Interviewer: What is the target, and where does the binder sit?

Designer: It is a limonene-1,2-epoxide hydrolase domain-containing protein from Pseudomonadota. A 66-residue minibinder lays its first and third helices across a site formed by strands, helices and loops. Structures and binding effects here are all model predictions, and experiments might show otherwise.

Interviewer: The target sequence is: MTRAPFDIIREFLDAWSTGPEPLEKAIRDLFRADTEWINMGLSKTVGPDQALAMGAKFEAAMGYAKITVETLHIAANGNVVLTERMDRLIAADGREIGAFALAGIFELDHDGKLIRWRDYTDPSAVAAIRGH

The starting binder is: SKQEARNQETANDLFVLILPAIATGDKKLAREVLKESEKQAKKNPKKEAGPFFANTAYISRLVLAQ

Binder N12, in helix 1, rests against target S43 and hydrogen-bonds to the K44 backbone. Does N12Y cost us anything in binding?

Designer: Yes, predicted binding drops, so N12 stays. The variant has no reliable placement on the target. Perhaps the ring is too bulky so close to the strand.

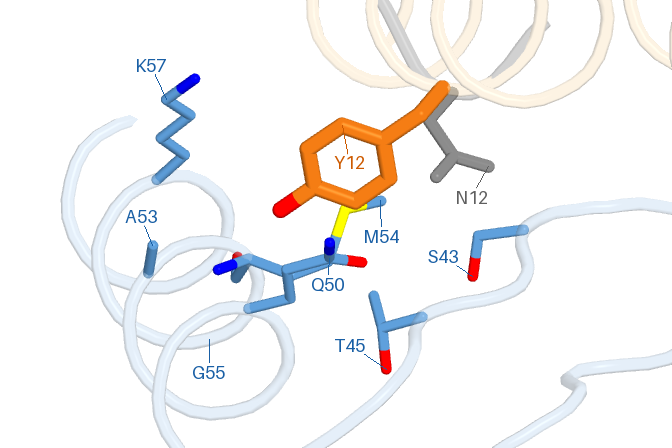
N12Y overlaid on the earlier pose near target S43 and M54, with the old side chain gray, the new one orange and target residues blue. Each close-up shows one of several predicted models, with close polar atoms joined by dashes; a bond that most other predictions lack is treated as absent in the text.

Interviewer: Binder Y58, in helix 3, leans on target P123. Can I order Y58W without worrying about losing binding?

Designer: Binding is predicted to hold steady. Tryptophan makes no lasting target contact, and helix 3 loses some packing elsewhere, while binder N12 gains target M54. These shifts may offset one another. Y58 stays.

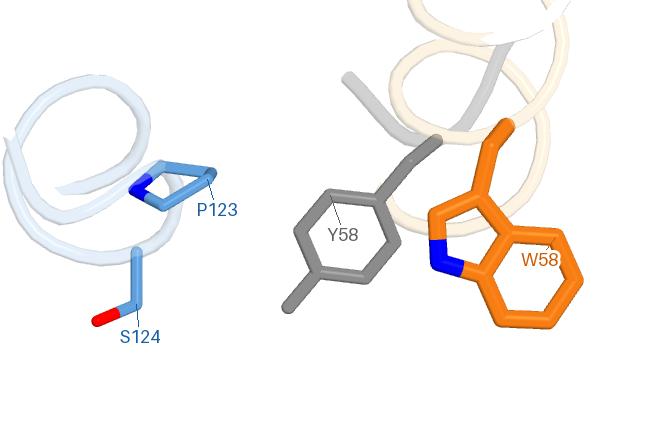
Y58W beside target P123 and S124.

Interviewer: Binder A11, in helix 1, grazes target L42. Any binding penalty from A11I?

Designer: None predicted, and no bonus either. Isoleucine only brushes target L42 and S43, probably burying too little surface to matter. The swap is not kept.

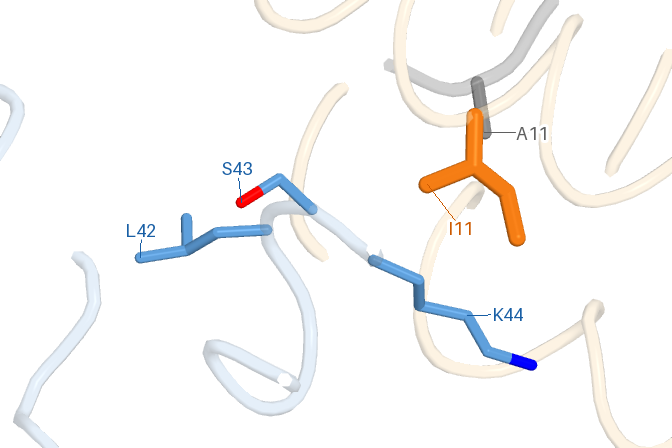
A11I beside target L42, S43 and K44.

Interviewer: Binder A23, in helix 1, just reaches target M62 and R130. After A23T, does it bind more or less avidly?

Designer: More avidly, by prediction. Threonine settles against target M62, and binder N55 gains contact with target P123. The larger side chain likely fills space that alanine leaves open. This becomes the best design so far.

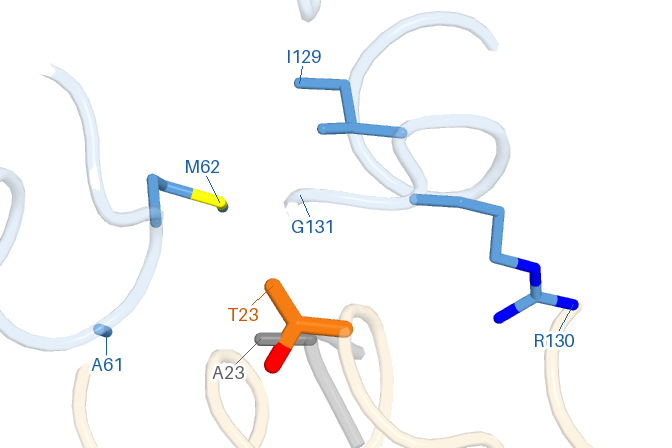
A23T near target A61, M62 and R130.

Interviewer: Back to binder Y58, against target P123. With Y58F, would you call the result stronger or weaker?

Designer: Weaker in the model, with no dependable pose, so Y58 stays. Tyrosine and the tolerated tryptophan both carry a polar group that phenylalanine lacks. That may matter, though the contacts don't explain it.

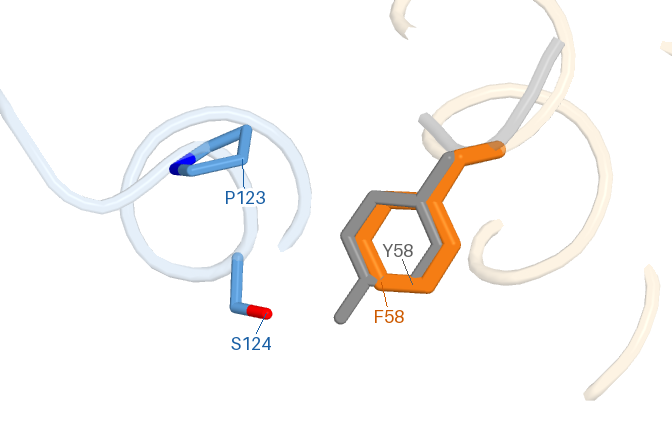
Y58F beside target P123 and S124.

Interviewer: Binder N12 meets target S43, M54 and the K44 backbone, binder loop residue E48 skims K44, and Y58 meets target P123. Which better describes the N12D, E48V, Y58A variant: stronger than the best design so far, or weaker?

Designer: Far weaker, as predicted, and it is dropped. No trustworthy pose emerges. Aspartate lacks asparagine's hydrogen-bond donor and alanine removes the ring against proline. Either could hurt, but the swaps can't be separated.

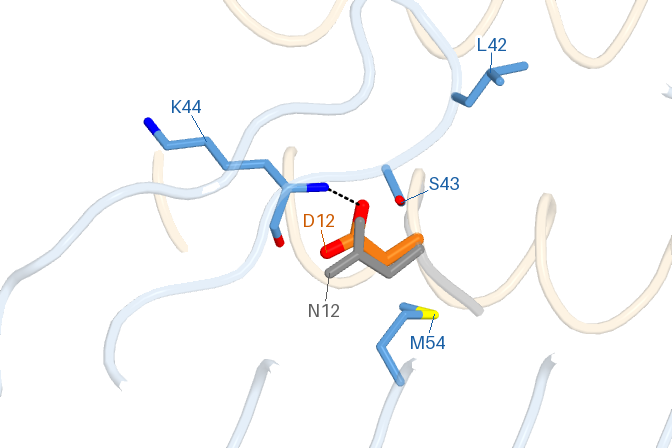
N12D near target S43, K44 and M54.

Interviewer: In binder helix 1, A5 and P20 now have no stable target contact, while T23 touches target M62. Do A5E, P20L and T23R together cost us anything?

Designer: No, predicted binding gains greatly, making this the best design so far. L20 packs against target A61. R23 lies along target A61 and M62 and hydrogen-bonds to the backbone of A60 and A61. E5 stays out of contact, while binder D13 gains a salt bridge to target K57.

Arginine plausibly suits the exposed carbonyls at the end of that target helix, and replacing proline may steady the binder's own helix. No single swap can take the credit.

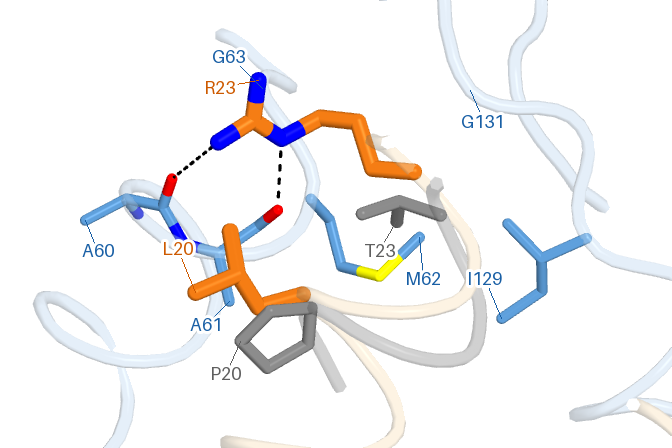
T23R and P20L near target A60, A61 and M62.

Interviewer: Binder L19, in helix 1, sits against target F58 and M62. In helix 3, N55 hydrogen-bonds to the target G41 backbone and V63 touches target A127. Can I safely order L19F, N55F and V63W together?

Designer: No, binding is expected to drop sharply, so none is kept. The pose is uncertain. Three large rings may overcrowd a close fit, and phenylalanine cannot make asparagine's hydrogen bond.

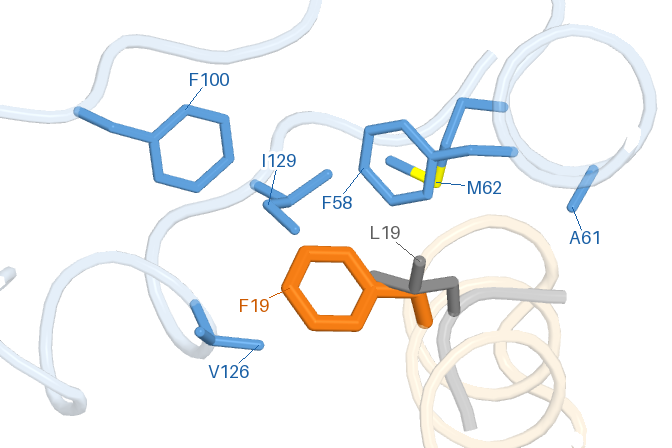
L19F near target F58, M62 and V126.

Interviewer: Binder F52, in helix 3, covers target I38 and G41 through K44. Binder N12 holds the same strand, and V63 meets target A127. Any penalty from N12E, F52Y and V63M?

Designer: Yes, a large predicted penalty, and the variant is set aside. E12 keeps asparagine's contacts, but Y52 loses target I38 and K44, and M63 hardly reaches A127. Helix 1 also loses some contacts, including the salt bridge to target K57. The added hydroxyl or charge may shift the binder, though neither is isolated.

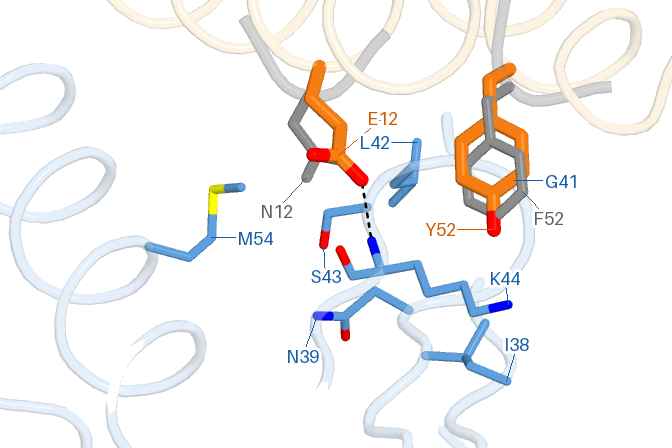
F52Y and N12E near target I38, S43, K44 and M54.

Interviewer: Binder E32, in helix 2, has no regular partner on the target. Is binding more or less avid after E32A?

Designer: Apparently neither; computed binding looks unchanged. Alanine is also away from the interface, which probably explains it. E32 stays.

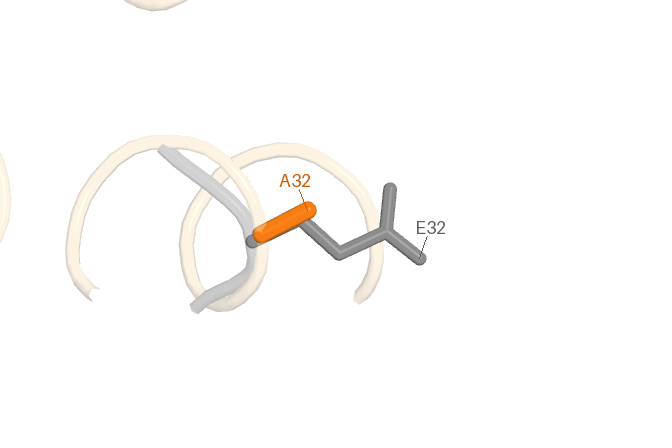
E32A, with no target residue close enough to draw.

Interviewer: In helix 1, binder N12 holds the target K44 backbone, F15 touches target L42 and F58, and V16 touches target K57 and F58. Would N12Y, F15G and V16M make a stronger or weaker binder?

Designer: Much weaker, the model says, with no settled pose, so none carries forward. N12Y is already unfavorable alone in the starting design, and glycine probably both removes hydrophobic packing and loosens the helix.

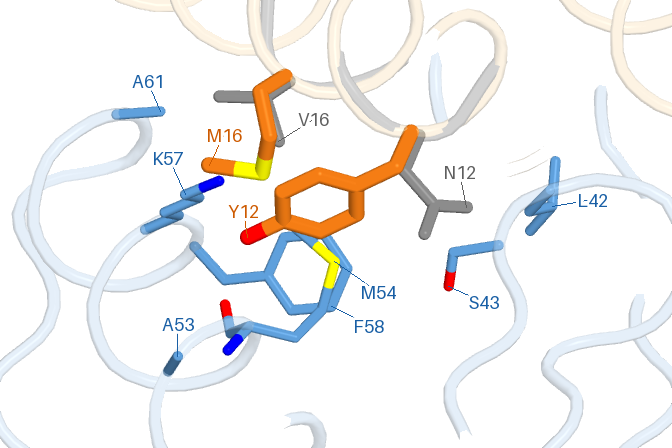
N12Y and V16M overlaid on the earlier pose near target S43, M54, K57 and F58.

Interviewer: Binder E4, early in helix 1, makes no persistent target contact. Which describes E4A, stronger or weaker?

Designer: Neither; it is predicted to bind equivalently, and E4 stays. Alanine makes no contact either. A salt bridge from binder E48 to target K44 disappears, suggesting that it contributes little.

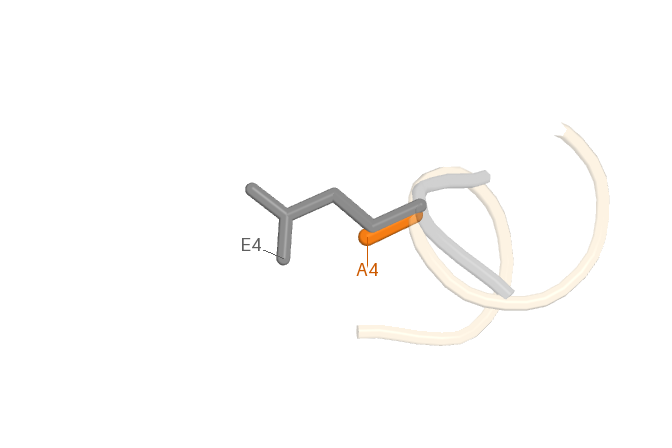
E4A, with no target residue near enough to show.

Interviewer: Binder Q8, in helix 1, rests on target K44, R23 bonds to the target A60 and A61 backbone, and N55 to that of G41. Do Q8Y, R23Q and N55S cost us anything?

Designer: Yes, much predicted binding is lost, and the variant is dropped. Y8 and S55 preserve the old contacts, while Q23 keeps the packing but loses the hydrogen bonds. Binder F15 and V16 also slip from target F58 to M54. Losing arginine's bonds is a plausible cause, though unproven.

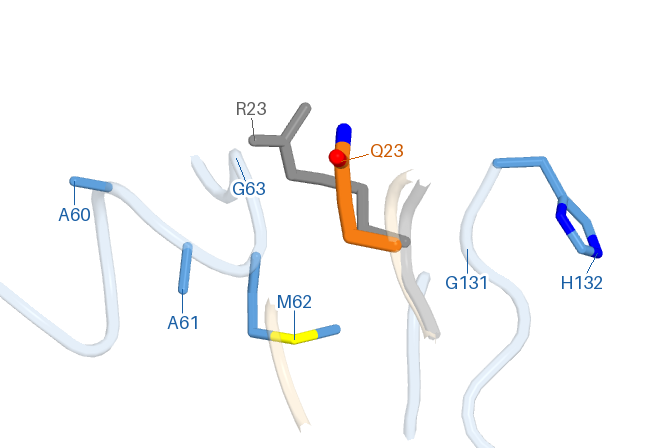
R23Q near target A60, A61 and M62.

Interviewer: Binder R6, in helix 1, doesn't consistently touch the target. Can I order R6K without worry?

Designer: Yes, modelled binding holds steady. Lysine keeps the charge and likewise makes no contact, so the interface probably sees little difference. R6 stays.

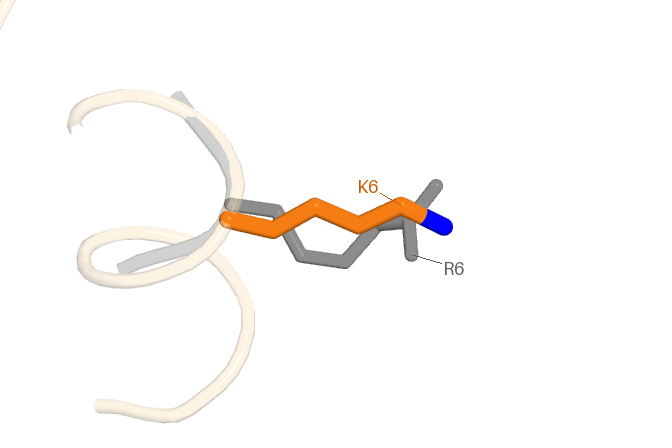
R6K, with no target residue within drawing range.

Interviewer: In the binder loop, K46 has no stable target partner and E48 forms a salt bridge with target K44. N55 bonds to target G41. Any penalty from K46A, E48G and N55T?

Designer: None predicted, and no bonus, so they aren't kept. Neither new loop residue holds the target. T55 loses the hydrogen bond but nestles against target G41 and P123. Both polar links seem dispensable here, perhaps because threonine's packing compensates.

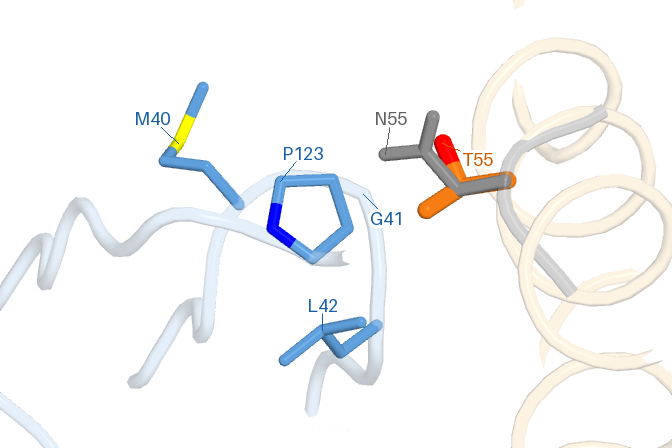
N55T near target G41, L42 and P123.

Interviewer: Binder R23 grips the target backbone at A60 and A61, N55 bonds to target G41, and V63 touches target A127. After R23Q, N55I and V63W, is binding more or less avid?

Designer: Far less avid in the prediction, with no credible pose to inspect. R23Q and V63W each appear in another much poorer variant, so lost hydrogen bonds and crowding at A127 are suspects, but neither swap appears alone.

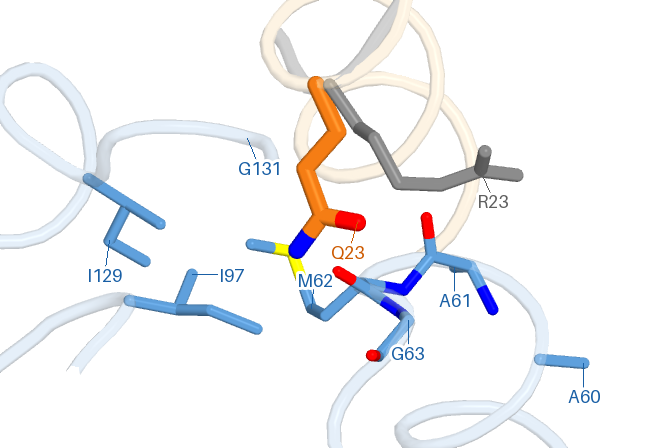
R23Q overlaid on the earlier pose near target A60, A61 and M62.

Interviewer: Which design is best overall?

Designer: The one carrying A5E, P20L and A23R, the last by way of threonine. It is predicted to bind far better than the start, with a confidently modelled interface.

Its sequence is: SKQEERNQETANDLFVLILLAIRTGDKKLAREVLKESEKQAKKNPKKEAGPFFANTAYISRLVLAQ

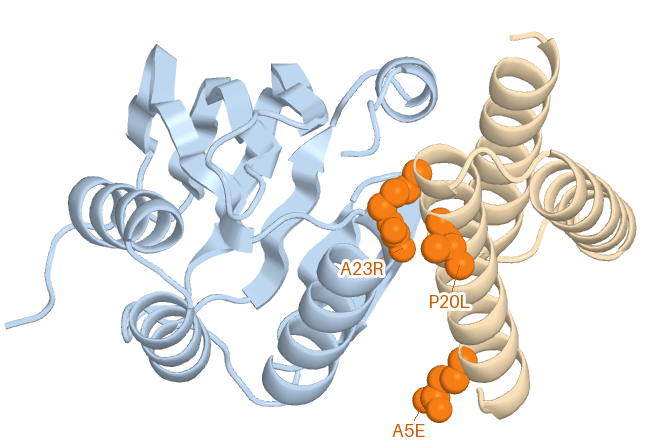
The whole final complex, with the target pale blue, the binder pale orange and side chains that differ from the start as orange spheres.

Interviewer: What does this target want from a binder?

Designer: The predictions favor a hydrophobic face on helix 1, with F15, V16, L19 and L20 covering target L42, F58, A61 and M62. Beside it, D13 pairs with target K57, and arginine at 23 bonds to the target A60 and A61 backbone. Along the target strand around S43, they favor a compact amide at binder position 12 and phenylalanine at 52. Against target P123 to A127, they favor tyrosine at 58, with tryptophan tolerated, and aliphatic I22, I59, L62 and V63. Position 55 suits a small polar residue, asparagine or apparently threonine. Many of these preferences rest on contacts or grouped swaps.

They disfavor tyrosine at 12 and phenylalanine at 58 and, less certainly, acids at 12, glycine at 15, glutamine at 23, tyrosine at 52 and extra bulk at 19, 55 or 63. Swaps away from the interface, at 4, 6 and 32, bring no predicted gain.